The target was adenylate kinase from Bacillaceae.

Target sequence: MILILMGSPASGKGTQAELIGEKYKIPHLSSGKIFREEVKNESTLGLEIKHYLASGSLIPDNLTIQIMDHILNQMNISEGLILDGFPRTLIQATKLEQLLAGKNYFVSFVFNLVVPKEELFKRLSSRGRKDDQEEIFQNRLRLHEQQSKPLLDFYQNKGVLRTINGNQNVHDVFKEIDNIIKG

Starting binder, a 66-residue minibinder: MSEEEFREIRRRFRRLVRRAKRSGGDEAGFMAALQRPISAASQVMDEDDEDEFFDLINAAIEEFRQ

The predicted pose of the binder on its target:
């Protein structure tokens, strides 16, 4: 069972990925953690990542794909896998499909956690945020939505996209996801 | 993220502030210039990092304003 979690910043996807992984005893891969570990370990690819991060540049698709291919080849994913933060682009999604197919696996579900923009900002502002931070947050959300649309369409066309109401308490979000997994 | 990783992001944002001030740009231009570095830094974050990340962004804006 290969699952992908998608959602905007502060949507709760990381929390749900941990809950699913605990229940089903399957590994959770966070692309952010993987990138940080490659940089920390000073691998060849980690040094390339460090270069892009230091210049304030996005990590190119080909570099991301090389790292994820390497990690997936080292793992036992026969029991399942949860992906978080990857894929982020249509190119990454297409390559992931190819990598999984070469191992006789396929994506089972893509859970897209949807939370209203006002609620997302309230989650952040309850921590003492100022109103002037709202513009930056709204711009981050707009860019996230623009970049996600081709990816959501891709998985919708594959019949694996499941939209989840992320505007619920943690337990009820998890219950909605788990009901879909159980079928 | 570690404190060292956050310090590196802070240094990047502070360099952007200094560059913007030298060029004489306005705040709208500075805010636009932050968007790509914000997206780049987001690639290595977990949701638990969002609070400290927003604090770093706000500190950069405050430093730009003097």
């Amino acid at each position: 069972m290969i699952l992908i979690l998608m959602g905007s910043p502060a949507s709760g996807k990381g929390t749900q990925a941990e809950l699913i992984g605990e229940k089903y005893k399957i590994p959770h891969l966070s692309s952010g953690k993987i990138f940080r570990e490659e940089v920390k370990n000073e691998s060849t690819l980690g040094l390339e990542i460090k270069h892009y991060l230091a210049s304030g540049s996005l990590i190119p698709d080909n570099l991301t794909i090389q790292i994820m291919d390497h990690i997936l080849n080292q793992m036992n994913i026969s029991e399942g896998l949860i992906l978080d933060g990857f894929p982020r682009t249509l190119i990454q999604a297409t390559k992931l499909e190819q990598l999984l197919a070469g191992k006789n696996y396929f994506v089972s579900f893509v859970f897209n956690l949807v939370v209203p923009k006002e609620e997302l900002f309230k989650r952040l502002s309850s921590r003492g945020r100022k109103d002037d931070q709202e513009e930056i947050f709204q711009n981050r959300l707009r860019l996230h939505e623009q970049q996600s649309k081709p990816l959501l369409d891709f998985y919708q066309n594959k019949g694996v996209l499941r939209t989840i109401n992320g505007n619920q308490n943690v337990h009820d979000v998890f219950k909605e996801i788990d009901n879909i997994i159980k079928g | 993220m570690s404190e060292e990783e956050f310090r590196e992001i802070r240094r990047r944002f502070r360099r952007l502030v200094r560059r913007a001030k030298r060029s004489g740009g306005d705040e709208a231009g500075f805010m636009a210039a932050l968007q790509r570095p914000i997206s780049a830094a987001s690639q290595v974050m977990d949701e638990d990092d969002e609070d400290e990340f927003f604090d770093l962004i706000n500190a950069a804006i405050e430093e730009f304003r003097q």

All structures and outcomes here came from computational prediction, and none was measured at the bench.

## Design 1: M1D, D51E, F53E, D55Y

With M1D, D51E, F53E and D55Y, the design scored far below the starting binder, which remained the parent. No reliable bound pose emerged. In the parent, M1 had rested against target R36 and F53 against target R140, while D51 formed salt bridges with target R127 and R129, and D55 with R129. The swaps replaced hydrophobic side chains with acids, lengthened one acid and removed another. Lost packing or lost charge pairing could have contributed, but their effects could not be separated.

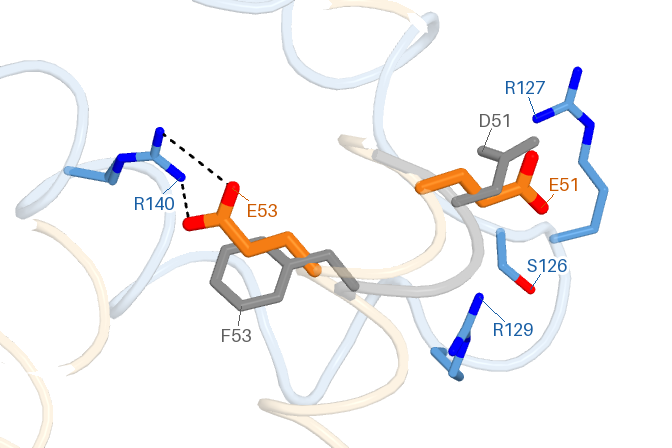
Binder swaps D51E and F53E with target S126, R127, R129 and R140, showing old side chains in gray, new ones in orange and target residues in blue. The close-ups each come from a single predicted structure, whose polar contacts are dashed; the text follows the consensus of the predictions, so the two can differ.

## Design 2: I38A

I38A underperformed in silico and was dropped. In helix 2 of the parent, I38 had packed against target R140, whereas alanine kept no consistent contact. Arginine offers a stretch of hydrocarbon as well as a charge, and this single swap suggested that covering it took more than a methyl group.

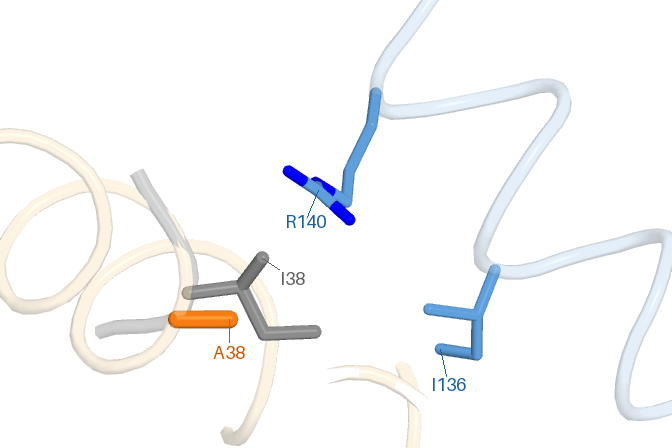
Binder swap I38A with target I136 and R140.

## Design 3: I38V, Q43N, E47R

Predicted affinity decreased sharply with I38V, Q43N and E47R, so the parent stayed. The binder could not be placed with confidence. Its I38 had lain against target R140, and Q43 had packed on target L58 and I59 while hydrogen bonding to the I59 backbone. Both replacements were shorter. E47, in helix 3, had hydrogen bonded to the target backbone from S11 to G14, a phosphate-binding loop whose amide groups suit a negative charge. Arginine was a plausible mismatch there, though it was not tested alone.

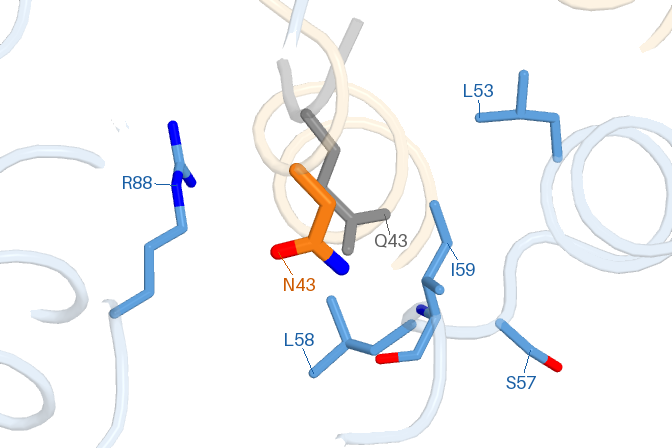
Binder swap Q43N with target L53, S57, L58, I59 and R88.

## Design 4: A40P

A40P was predicted to be severely damaging and was not kept. The parent's A40 had fitted against target G56 and S57, but the proline variant had no dependable pose. Proline lacks the amide hydrogen needed within a helix, so it may have distorted helix 2 or crowded this close approach to the target loop.

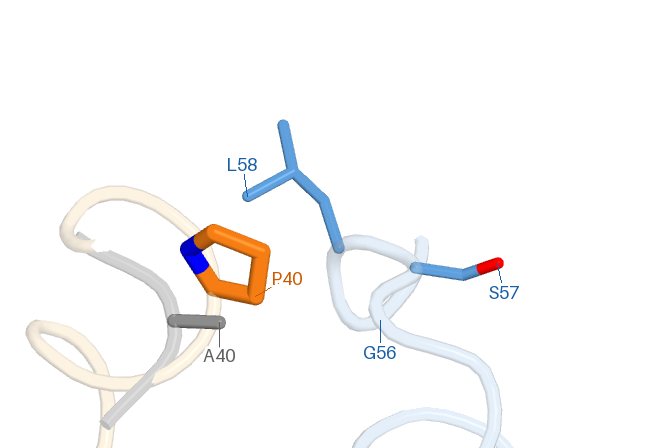
Binder swap A40P with target G56, S57 and L58.

## Design 5: R12V, Q35H, S42A, E47V

Computed binding went down with R12V, Q35H, S42A and E47V, and the parent was retained. On the binder, V12 packed against target A54 and G56 but lacked arginine's hydrogen bond to the target L53 backbone. H35 settled against target N139, which glutamine had only brushed. A42 could not reproduce serine's hydrogen bond to target R140, and V47 had no stable contact to replace glutamate's bonds to the S11–G14 loop. New interactions, including a salt bridge from binder E4 to target K50, apparently did not make up for the lost polar anchors.

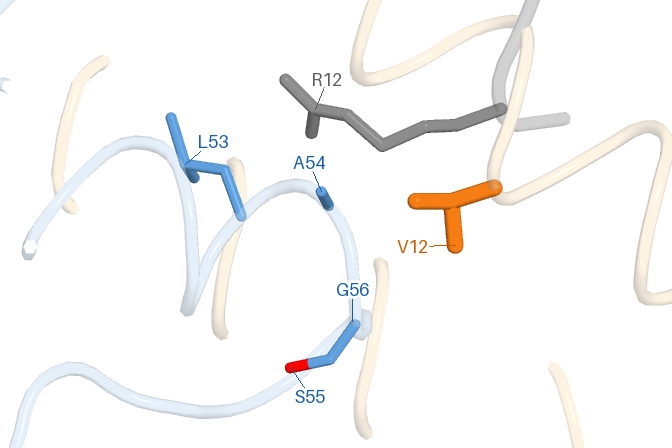
Binder swap R12V with target L53, A54, S55 and G56.

## Design 6: M31L, Q35R, A40F

The combination of M31L, Q35R and A40F scored far below the parent and was discarded. Its binding position was unresolved. In the parent's helix 2, M31 had packed on target I136, and Q35 had lightly touched target I136, N139, R140 and L143. Arginine might have been repelled by R140, and phenylalanine might have been too bulky for alanine's place beside target G56 and S57. Neither explanation was isolated.

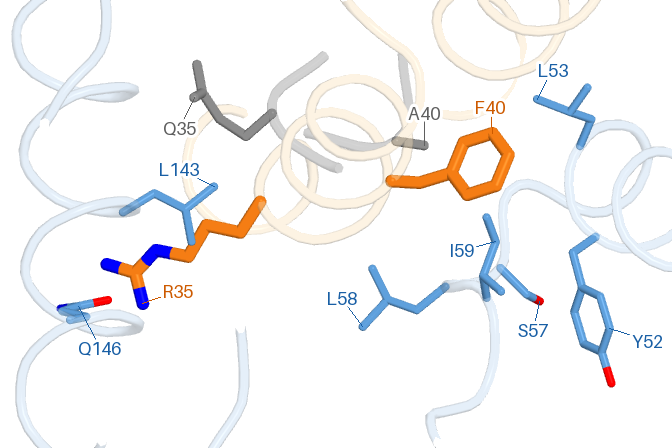
Binder swaps A40F and Q35R with target Y52, L53, S57, L58, I59, L143 and Q146.

## Design 7: A40F, M45F, E47M, D51L

A40F, M45F, E47M and D51L together underperformed by a wide margin in silico, leaving the parent unchanged. The prediction did not settle on a pose. The binder's loop residue M45 had only grazed target G32 and R36, but the other swaps altered firmer contacts. They put a ring at the close-fitting position 40 and removed the carboxylates that had engaged the target's S11–G14 backbone and its R127 and R129. Hydrophobic side chains were probably poor substitutes at such polar sites.

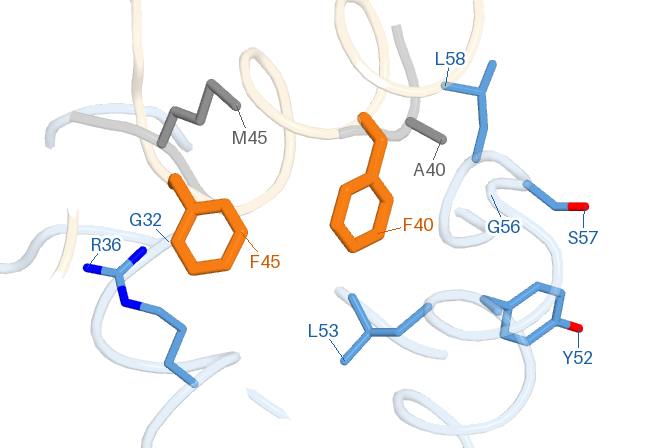
Binder swaps A40F and M45F with target G32, R36, Y52, L53, G56, S57 and L58.

## Design 8: R36F

Predicted affinity decreased with the binder swap R36F, which was set aside. The arginine, in helix 2, had made only glancing contact with target G56 and S57, and phenylalanine just brushed G56. Elsewhere, binder F54 gained packing on target Q133. These small contact changes did not explain the decline.

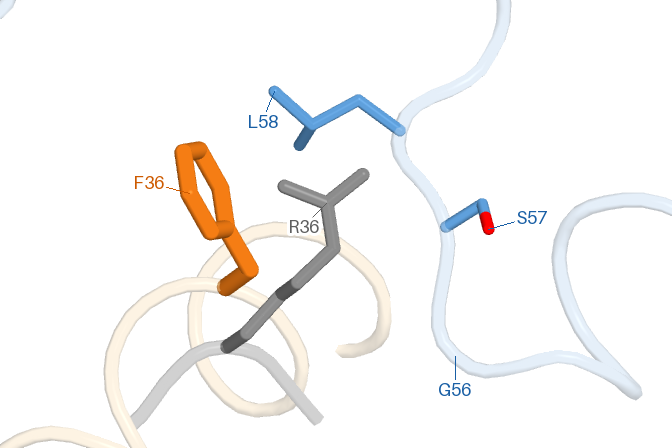
Binder swap R36F with target G56, S57 and L58.

## Design 9: M45Q, E50R, F54M, D55L

Computed binding fell steeply with M45Q, E50R, F54M and D55L, so none was carried forward. No trustworthy complex was obtained. Binder M45 had contributed little contact, but E50 and D55 in helix 3 had formed salt bridges with target R140 and R129, respectively, and F54 had packed among target L124, R129 and F137. Reversing one charge, removing another and giving up an aromatic ring probably left this helix poorly matched to its arginine-rich surroundings.

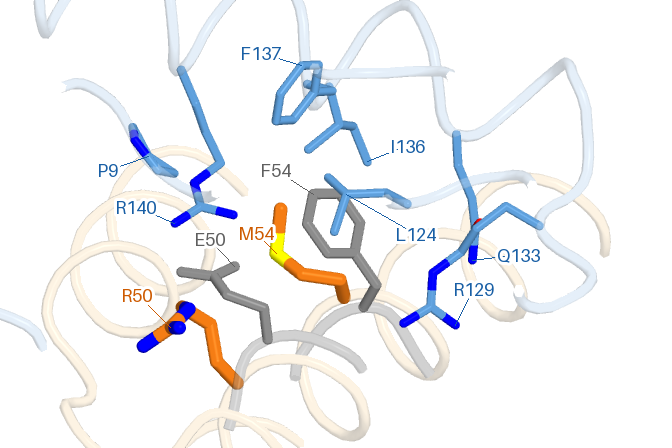
Binder swaps E50R and F54M, laid onto the parent's pose, with target P9, L124, R129, Q133, I136, F137 and R140.

## Design 10: P37N

P37N outperformed the parent in silico and became the new parent. Proline had only skimmed target G56, and asparagine was similarly peripheral, near target L53 and G56. The larger changes lay elsewhere. Binder E5 gained a salt bridge with target R36, D55 switched from target R129 to R127, and F54 and I61 lost packing on target R129 and I136, respectively. Removing a proline from helix 2 may have let the binder seat differently, since the local contacts explained little.

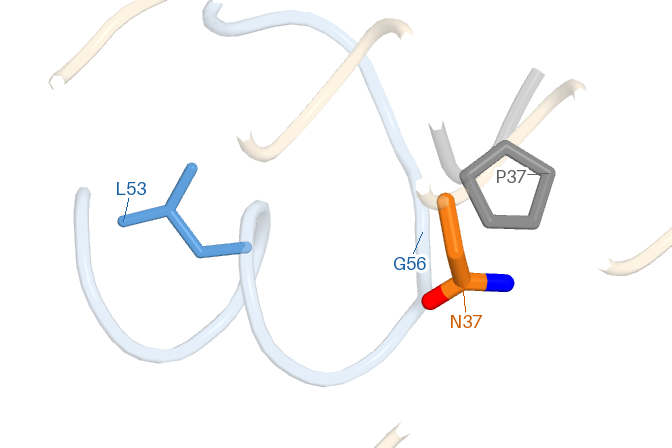
Binder swap P37N with target L53 and G56.

## Design 11: V44I, E47D, N58G

Predicted affinity increased with V44I, E47D and N58G, and all were carried forward. Binder I44 kept valine's packing on target F35, R36 and L53 and its backbone hydrogen bond to R36, with slightly more bulk. D47 lost glutamate's contacts with target A10 and S11, but held the G12–G14 backbone and added a salt bridge with K13. G58 gave up most contact with target Q133. Meanwhile, binder E50 gained packing on target A10, and F54 on target F121 and R129. The shorter acid may have suited the loop better, although the gain belonged to the whole set.

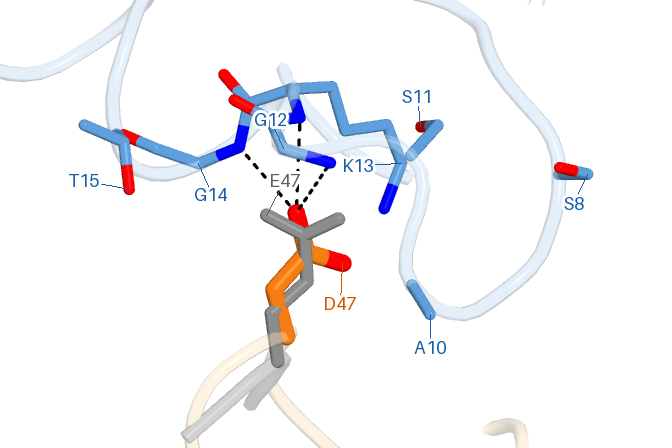
Binder swap E47D with target S8, A10, S11, G12, K13, G14 and T15.

## Design 12: I44W, E50Q, G58Y

I44W, E50Q and G58Y were jointly predicted to be damaging, and the parent stood. Binder W44 kept isoleucine's contacts and also reached target V39, I49 and I59. Y58 packed on target Q133 and I136 and hydrogen bonded to D132. However, Q50 made only a neutral hydrogen bond to target R140 in place of a salt bridge. Binder S42 also lost its bond to R140, E5 its salt bridge with target R36, and F54 its backbone bond to target Q133. The added bulk may have shifted the binder off these polar interactions.

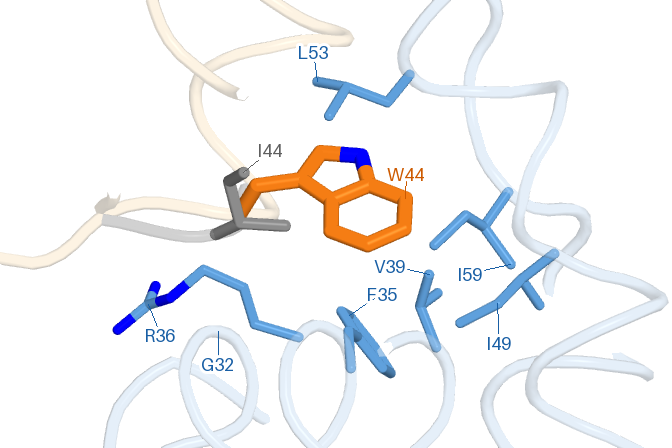
Binder swap I44W with target G32, F35, R36, V39, I49, L53 and I59.

## Design 13: M31R, N37Q, A41F, D51E

With M31R, N37Q, A41F and D51E, the design scored above the parent and replaced it. Binder M31 had by then only grazed target I136, whereas R31 packed on it and hydrogen bonded to the target D132 backbone. The longer Q37 reached the target L53 backbone with a hydrogen bond. F41 lightly touched L53, where alanine had made no lasting contact. D51 had already lost its salt bridges, and E51 merely brushed target L124. Binder D49 also gained a salt bridge with target R36, though some packing was lost elsewhere. The new backbone bonds plausibly helped. D51E had also appeared in design 1, so its effect either depended on context or was masked by other swaps.

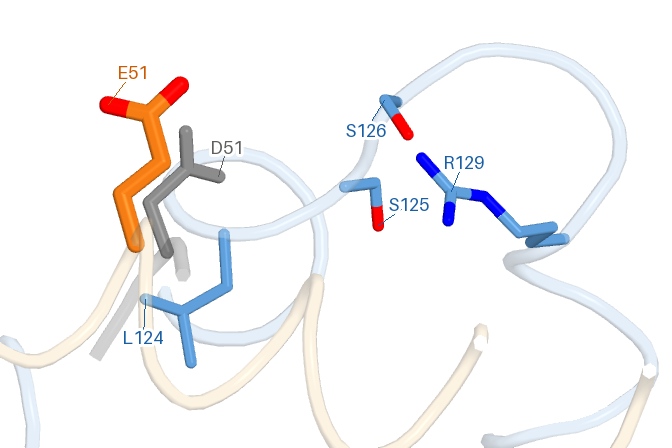
Binder swap D51E with target L124, S125, S126 and R129.

## Design 14: R11Q, E27F, S39I

R11Q, E27F and S39I were predicted to be tolerated, scoring about level with the parent, which was kept. Binder position 11 had no regular target contact either way. In helix 2, F27 gained packing on target D132, and I39 packed on target L143, which serine had only skimmed. Binder D46 and I57 lost packing on target K33 and Q133, respectively, so gains and losses may have cancelled.

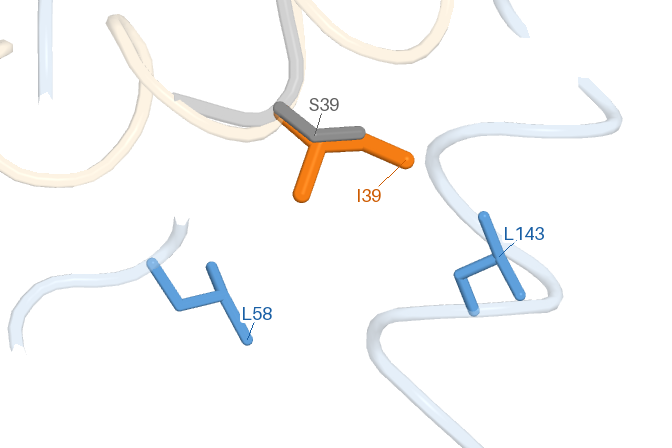
Binder swap S39I with target L58 and L143.

## Design 15: R12I, Q35S, R36A

Computed binding went up with R12I, Q35S and R36A, and all were kept. Binder I12 preserved arginine's packing on target A54. S35 hydrogen bonded to target N139, which glutamine had only approached, while A36, like arginine, just grazed target G56. Nearby, binder Q37 gained a hydrogen bond to the G56 backbone and A40 regained packing on target S57. E51 also added a backbone bond to target R127. Smaller side chains may have let helix 2 settle closer, but no swap was tested separately.

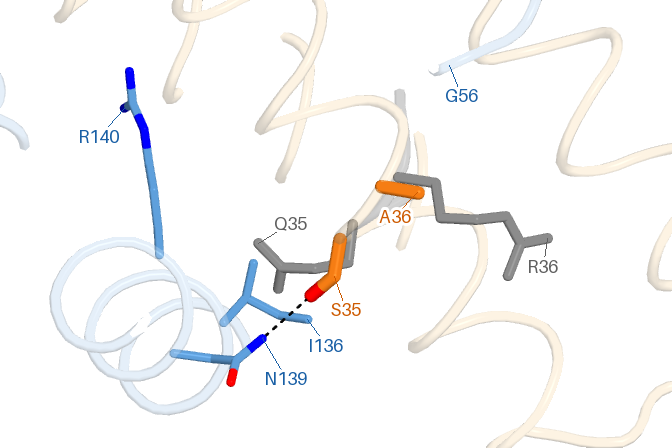
Binder swaps Q35S and R36A with target G56, I136, N139 and R140.

## The resulting binder

Design 15 was the best overall, scoring far above the start with a confidently predicted interface. It carried R12I, M31R, Q35S, R36A, P37Q, A41F, V44I, E47D, D51E and N58G.

Final sequence: MSEEEFREIRRIFRRLVRRAKRSGGDEAGFRAALSAQISAFSQIMDDDDEEEFFDLIGAAIEEFRQ

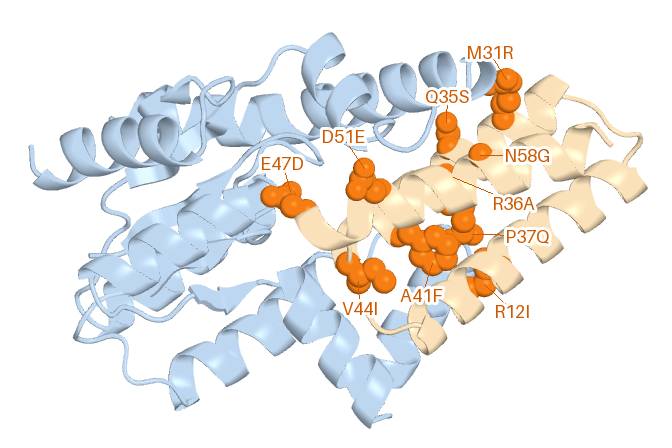
The final complex, with the target in pale blue, the binder in pale orange and side chains that differ from the start as orange spheres.

The predictions favored a binder whose helix 3 and preceding loop presented acids to the target: position 47 to the G12–G14 backbone, E50 to R140, D46 and D49 to R36, and E52 and D55 to R127. Hydrophobic side chains complemented them, with binder I38 and F53 against target R140, F54 against target F121, L124, S125 and Q133, and a medium-sized, branched I44 against target F35, R36 and L53.

Along helix 2, the favored designs had small residues at 35, 36 and 40, and hydrogen-bonding side chains at S35 for target N139, Q37 for the target L53 and G56 backbone, S42 for target R140, and Q43 for the target I59 backbone.

Single swaps argued against alanine at binder position 38, phenylalanine at 36 and proline at 37 or 40. Combined swaps suggested, less directly, avoiding a bulky ring at 40 and any loss or reversal of negative charge at 47 or 50. Extra packing did not reliably raise predicted affinity, particularly when polar anchors were lost with it.